Engineer: Which surface does the binder cover? The target is a bacterial GST N-terminal domain-containing protein, and the design is an 80-residue minibinder.

Target sequence: MSETQEVTVYSRNHCPYCDQVKKYLQTNNIEYVEKNVELNEAFAEELWNMGMQSVPVTVIGENKILGMNVTKFKQVLNL

Starting binder: SHNGLSVAAAAEIGTAEVDRLVREFRASGLSKSEAKLVIFLFMTRVYAFLKERFSDDEIDEVMDTLHARFRELMRDYKDR

This is the structural model for those sequences.
Amino acid sequence: MSETQEVTVYSRNHCPYCDQVKKYLQTNNIEYVEKNVELNEAFAEELWNMGMQSVPVTVIGENKILGMNVTKFKQVLNL
Amino acid sequence: SHNGLSVAAAAEIGTAEVDRLVREFRASGLSKSEAKLVIFLFMTRVYAFLKERFSDDEIDEVMDTLHARFRELMRDYKDR
């Protein structure tokens, strides 16, 4: 299987579900990079190019998880 | 038992709101970049609303519909 699995969380300020995703990943010891769309328009463009226009979105390899979806997180992260 | 919001109805209402918002962007003269930022704010709040009422699969269905509609409408949005 792939040795490396990048986890990226697209977020914004004042976003409770963004906070829930980050807490979920932290609690499960999953390292991630945060891309706050308010800090850099390039991050918003990345989401648009993937067909997404909301946050949070968590990208794990080729998987894109919208919102705080525990079922998909467990499936994709093998938890 | 007779006042539930269905997935189909949520998608129809949401689509009407998407169309209205894009018309407002044009009327107000927002740039495409500015419009995209407003879209992220709007859709993030839509997600929060749906999360209180629907399962994750149902949420994905509605959000995919709205994402697709925004992508369609913004494709022809002039950047100035």
């Amino acid at each position: 299987m792939s040795e490396t699995q990048e986890v990226t969380v697209y977020s914004r300020n004042h976003c409770p579900y963004c906070d829930q995703v980050k807490k979920y990943l932290q609690t499960n010891n999953i390292e991630y990079v945060e891309k706050n769309v308010e800090l850099n328009e390039a991050f918003a463009e990345e989401l648009w190019n993937m067909g997404m226009q909301s946050v949070p979105v968590t990208v794990i390899g080729e998987n894109k998880i919208l919102g705080m979806n525990v079922t998909k997180f467990k499936q994709v992260l093998n938890l | 038992s007779h006042n539930g919001l269905s997935v189909a109805a949520a998608a129809e209402i949401g689509t009407a709101e998407v169309d209205r918002l894009v018309r407002e962007f044009r009327a107000s003269g927002l740039s495409k970049s500015e419009a995209k930022l407003v879209i992220f704010l709007f859709m993030t709040r839509v997600y929060a609303f749906l999360k209180e009422r629907f399962s994750d699969d149902e949420i994905d269905e509605v959000m995919d519909t709205l994402h697709a509609r925004f992508r369609e409408l913004m494709r022809d949005y002039k950047d100035r």

Analyst: It covers the target helix bearing E45 and W48, the loop from G51 to V55, and a patch including Y17, L66 to N69, and K72. The binder lays its second and third helices across them. All structures and outcomes here are computed, so experiments might show something different.

Engineer: In the first round, does the binder bind better with Y47F and R71E?

Analyst: No, it is predicted to bind far worse. Binder Y47, on helix 2, rests against target Y17 and G67 and hydrogen-bonds to the M68 backbone. Binder R71, on helix 3, bonds to the target's G51 backbone. The variant has no reliable placement. Losing those donors may explain that, but neither replacement can be singled out. The start remains the running best.

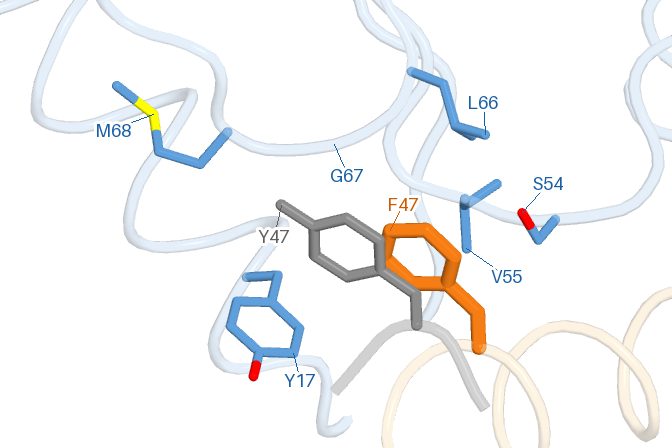
Y47F is shown near target Y17, G67 and M68, with the old side chain gray, the new one orange and target residues blue. Only one of the repeated predictions is pictured each time, with dashes for its possible hydrogen bonds; the text goes by what most predictions agree on, which may be fewer bonds.

Engineer: Would F70R be preferred over the running best?

Analyst: No, the running best is expected to bind far better. Binder F70, on helix 3, only grazes target W48 and Q53, yet arginine leaves the binding position uncertain. Such light contacts don't explain the loss; perhaps the ring supports the binder's own packing.

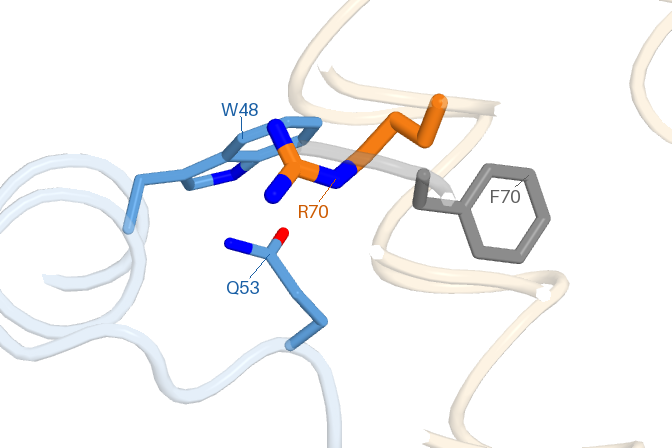
F70R is shown beside target W48 and Q53.

Engineer: With A48M and D60F, would the complex be more or less stable?

Analyst: Far less stable, by prediction. Binder A48, on helix 2, touches target Y17, while binder D60, on helix 3, forms a salt bridge with target K72. No dependable arrangement emerges for the variant. Crowding by methionine or loss of the charge pair could be responsible.

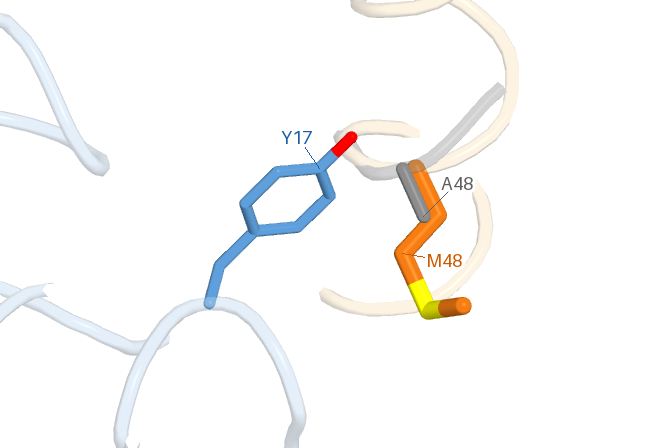
A48M is shown beside target Y17.

Engineer: Is F40A a help, a hindrance or neither?

Analyst: A predicted hindrance. From helix 2, binder F40 nestles against target A44, L47 and Q53 to V55. Alanine scarcely reaches Q53 and S54, probably leaving a hollow. Binder T44 gains contact with target R12, but binder H67 loses its hydrogen bond to target S54.

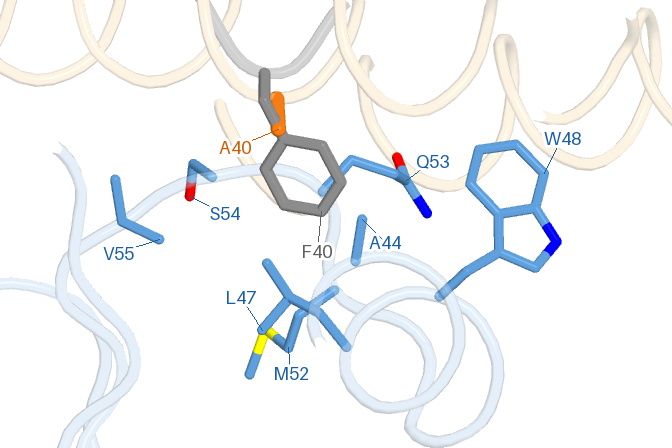
F40A is shown among target A44, L47, Q53, S54 and V55.

Engineer: Are T44L and H67Y together favourable or unfavourable for binding?

Analyst: Strongly unfavourable, as modelled. Binder T44, on helix 2, hydrogen-bonds to the target's V55 backbone. Binder H67, on helix 3, touches target M52 and bonds to Q53 and S54. The variant cannot be placed with confidence. Leucine lacks a hydroxyl and tyrosine is larger than histidine, so either might spoil the fit to this loop.

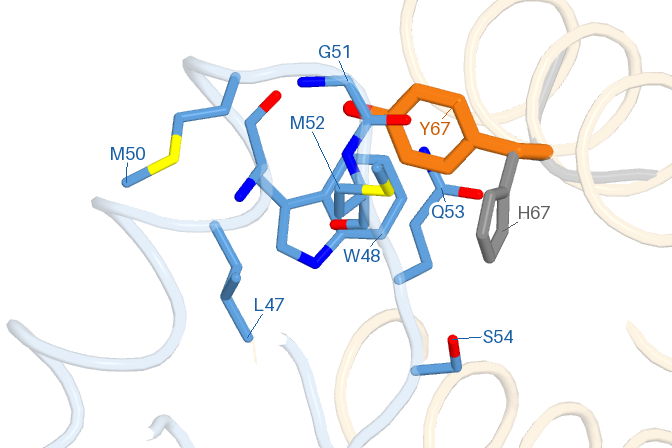
H67Y is overlaid on the earlier design's pose, near target M52, Q53 and S54.

Engineer: Does binding improve with K36R and Y47R?

Analyst: No, the prediction is far worse. Binder K36, on helix 2, pairs with target E45 and leans on W48. Arginine keeps that charge, but at binder position 47 it removes the ring beside target Y17. The new contacts are uncertain. Both variants lacking Y47 fare badly, although each carries another replacement.

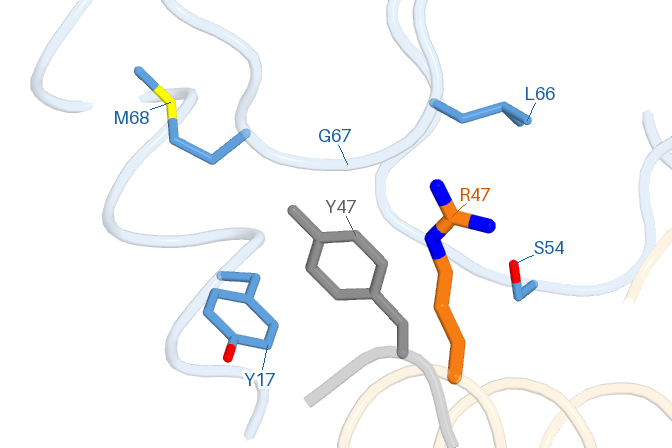
Y47R is shown near target Y17, G67 and M68.

Engineer: Would a variant with K51Q and H67Q be preferred?

Analyst: No, computed binding is far better for the running best. On helix 2, binder Q51 still touches target Y17 but lacks lysine's bond to the M68 backbone. Binder Q67 keeps contact with target Q53 but none of histidine's hydrogen bonds, and binder F40 loses target V55. Glutamine is polar, but apparently has unsuitable reach or geometry here.

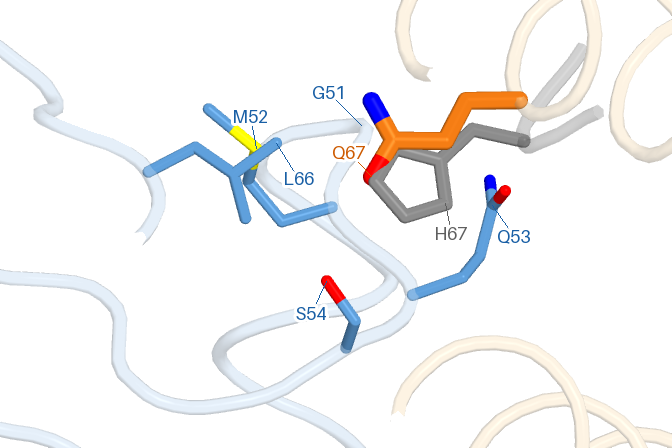
H67Q is shown near target M52, Q53 and S54.

Engineer: Would D56E make the complex more or less stable?

Analyst: Less stable, the predictions say. Either acid on binder helix 3 touches target N69. Elsewhere, binder D60 loses its salt bridge to target K72, and binder F40 loses target V55. The longer side chain may shift how the helices sit.

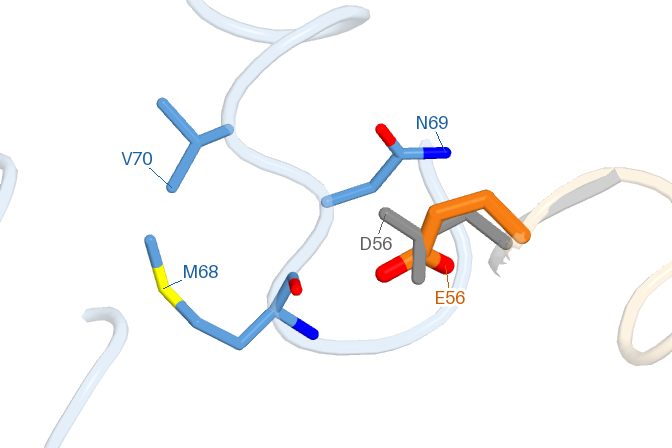
D56E is shown beside target M68, N69 and V70.

Engineer: What is the verdict on L41I with M43G: help, hindrance or neither?

Analyst: A help to predicted binding, and both carry forward in the new running best. On helix 2, binder L41 only brushes target R12, whereas isoleucine settles against it. Glycine gives up most of binder M43's contact with target Q53 and S54.

Binder T44 also gains target R12, and binder R71 gains target W48. Meanwhile, binder F40 loses target V55, and binder H67 loses its hydrogen bonds to target Q53. Less bulk and different branching may let the binder reseat, but neither replacement can take the credit alone.

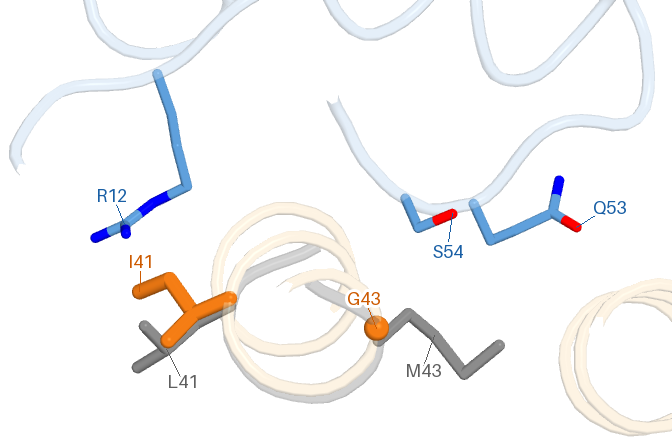
M43G and L41I are shown with target R12, Q53 and S54.

Engineer: On that background, is H67L favourable or unfavourable?

Analyst: Unfavourable, as computed. Leucine keeps histidine's contacts with target M52 and Q53 and adds G51, but cannot hydrogen-bond to S54. Extra nonpolar contact seems a poor exchange for that bond.

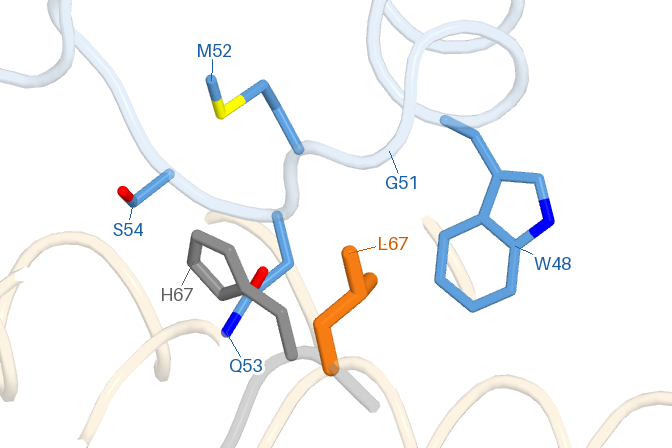
H67L is shown along target G51 to S54.

Engineer: Does the binder do better with A48G?

Analyst: No, its expected binding is worse. Binder A48 sets its methyl group against target Y17, which glycine hardly reaches. Glycine also tends to loosen helices, so both effects may contribute.

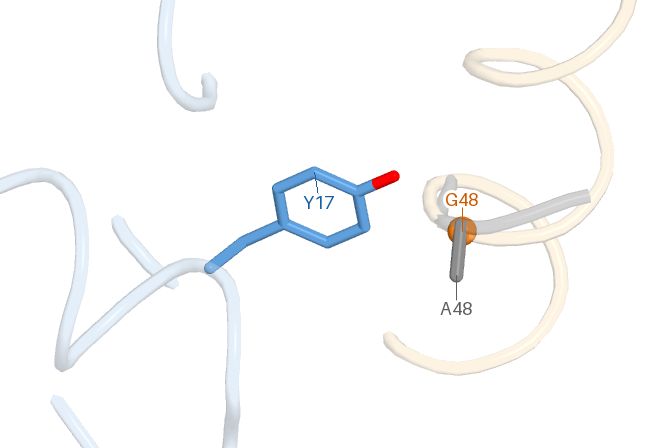
A48G is shown next to target Y17.

Engineer: Would I41F with E52Y be preferred over the running best?

Analyst: No, the running best is predicted to bind far better. Binder F41 touches target R12 as isoleucine does, and binder position 52, also on helix 2, makes no lasting target contact before or after. The contacts leave this loss unexplained.

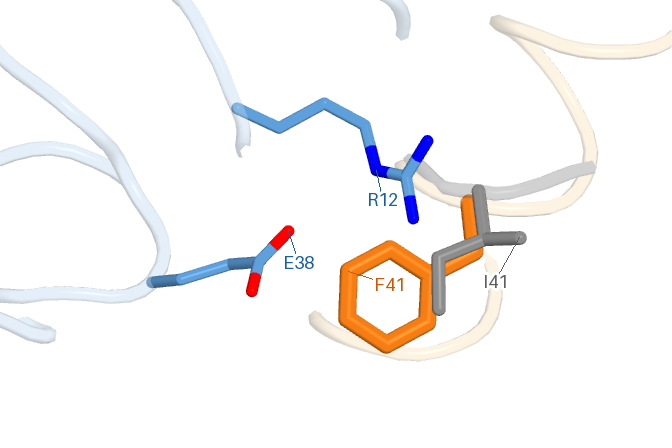
I41F is shown near target R12 and E38.

Engineer: If H67K goes in, is the complex more or less stable?

Analyst: Less stable, as modelled. Lysine touches target G51 and Q53, but gives up the M52 contact and the S54 hydrogen bond. Together with the leucine round, this suggests that histidine's compact ring positions a polar group especially well.

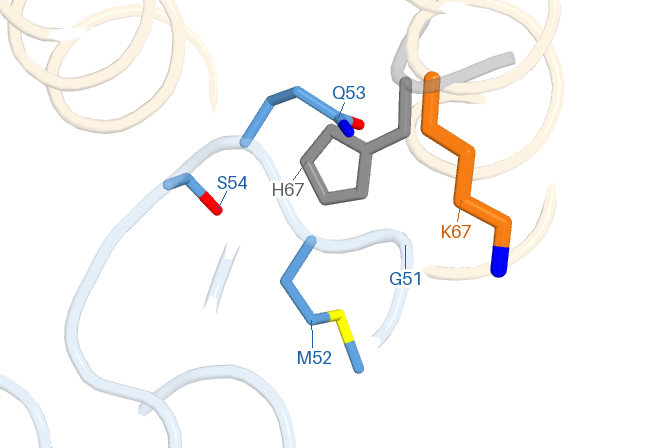
H67K is shown along target G51 to S54.

Engineer: Does F40A help or hinder in the present running best?

Analyst: It hinders predicted binding here too. The ring contacts target V37, A44, L47, W48, Q53 and S54, whereas alanine only skims L47 and the loop. Binder L37 picks up target V37, apparently too little to make up for the ring.

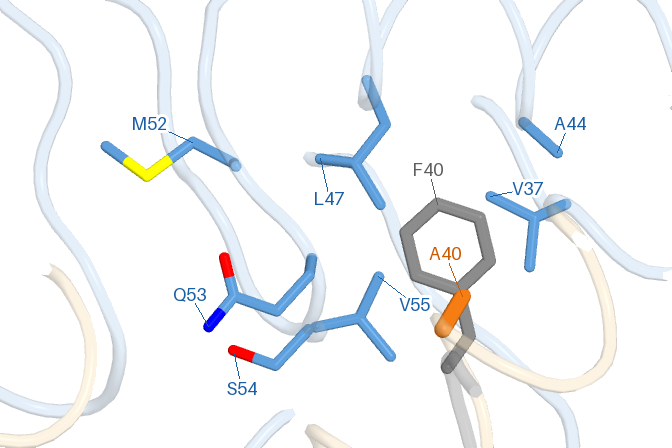
F40A is shown among target V37, A44, L47, Q53 and S54.

Engineer: Is K51I favourable or unfavourable?

Analyst: Strongly unfavourable in the predictions. Binder K51 lies along target Y17 and donates a hydrogen bond to the M68 backbone. With isoleucine, no trustworthy binding position emerges. Lysine's length and terminal amine probably both matter, which also fits the paired glutamine variant.

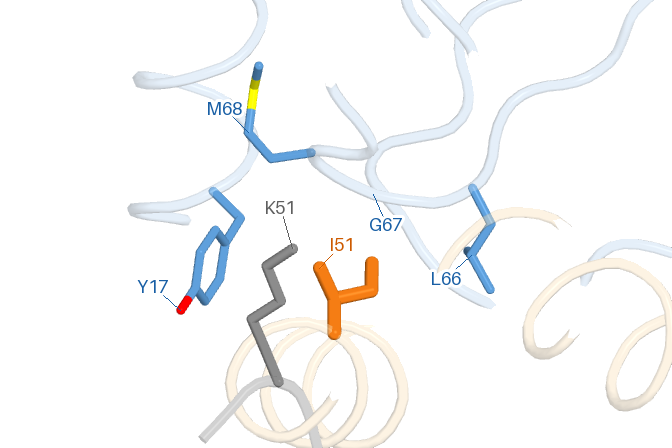
K51I is overlaid on the earlier design's pose, near target Y17, G67 and M68.

Engineer: Does the binder bind better with I39Y and T44W?

Analyst: No, computed binding is far worse. Binder I39, on helix 2, touches target W48 and Q53; tyrosine keeps only Q53. Binder W44 meets target P16, giving up threonine's contact with R12 and bond to the V55 backbone. Binder A48 also loses target Y17. Added bulk at either site may displace the helix.

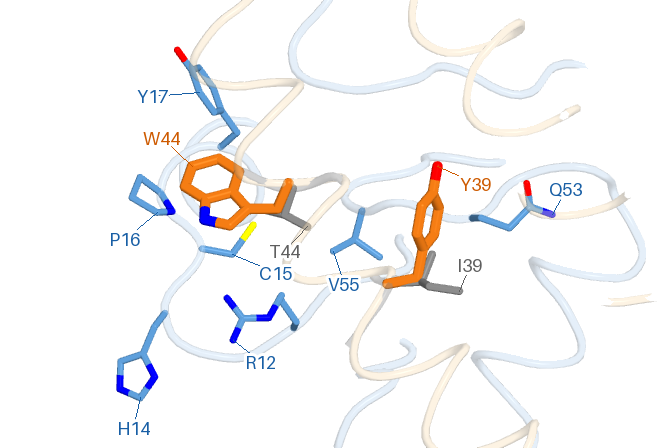
T44W and I39Y are shown with target R12, P16, Y17, Q53 and V55.

Engineer: Would T44S be preferred over the running best?

Analyst: Yes, it is predicted to bind better, and it is kept. Binder T44 touches target R12 and bonds to the V55 backbone. Serine touches both but bonds to R12 instead, while binder L37 gains target V37. Dropping the methyl may free the hydroxyl to turn toward the arginine. A preference for small polar residues would also fit the paired leucine and tryptophan variants.

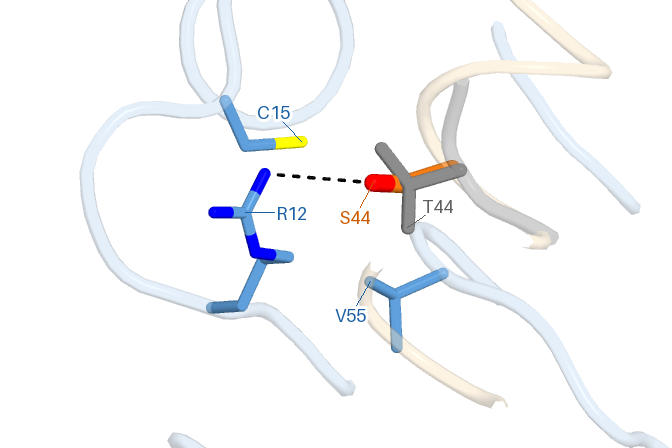
T44S is shown with target R12, C15 and V55.

Engineer: Which design is best overall?

Analyst: The one carrying L41I, M43G and T44S. It is predicted to bind far better than the start, and its interface is modelled with confidence.

Final binder: SHNGLSVAAAAEIGTAEVDRLVREFRASGLSKSEAKLVIFIFGSRVYAFLKERFSDDEIDEVMDTLHARFRELMRDYKDR

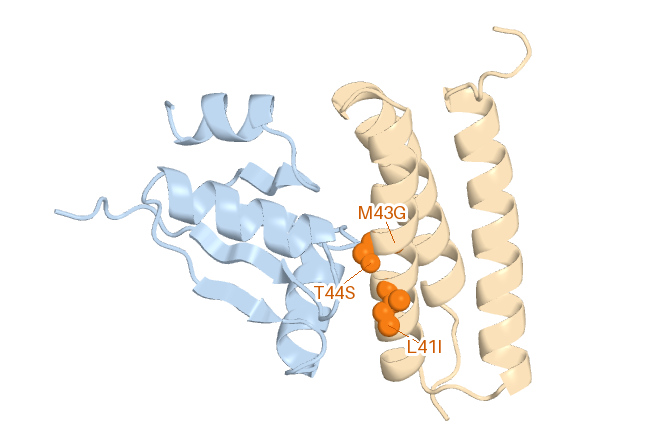
The whole final complex is shown with the target pale blue, the binder pale orange and side chains that differ from the start as orange spheres.

Engineer: What does this target want from a binder?

Analyst: The predictions favour a large hydrophobic anchor surrounded by well-placed polar groups. Single replacements support binder F40 between the target's W48 helix and adjoining loop, a small hydroxyl at binder position 44 for target R12, and binder H67 for target S54. Beside target Y17, they favour the methyl of binder A48 and the long chain of binder K51, which reaches the target's M68 backbone. They also favour keeping binder D56 and F70, for less obvious reasons.

Evidence from paired replacements is weaker. It points to binder I41 together with G43, to retaining binder Y47 for the target's M68 backbone, and to an acid at binder position 60 opposite target K72. Binder K36, I39 and R71 surround target W48, though none is changed alone.

The predictions discourage shrinking the anchor, removing the hydrogen bonds of binder K51 or H67, and probably adding bulk along the contact face of helix 2. Even a conservative replacement can matter: one extra carbon at binder position 56 weakens predicted binding, while one fewer at position 44 strengthens it.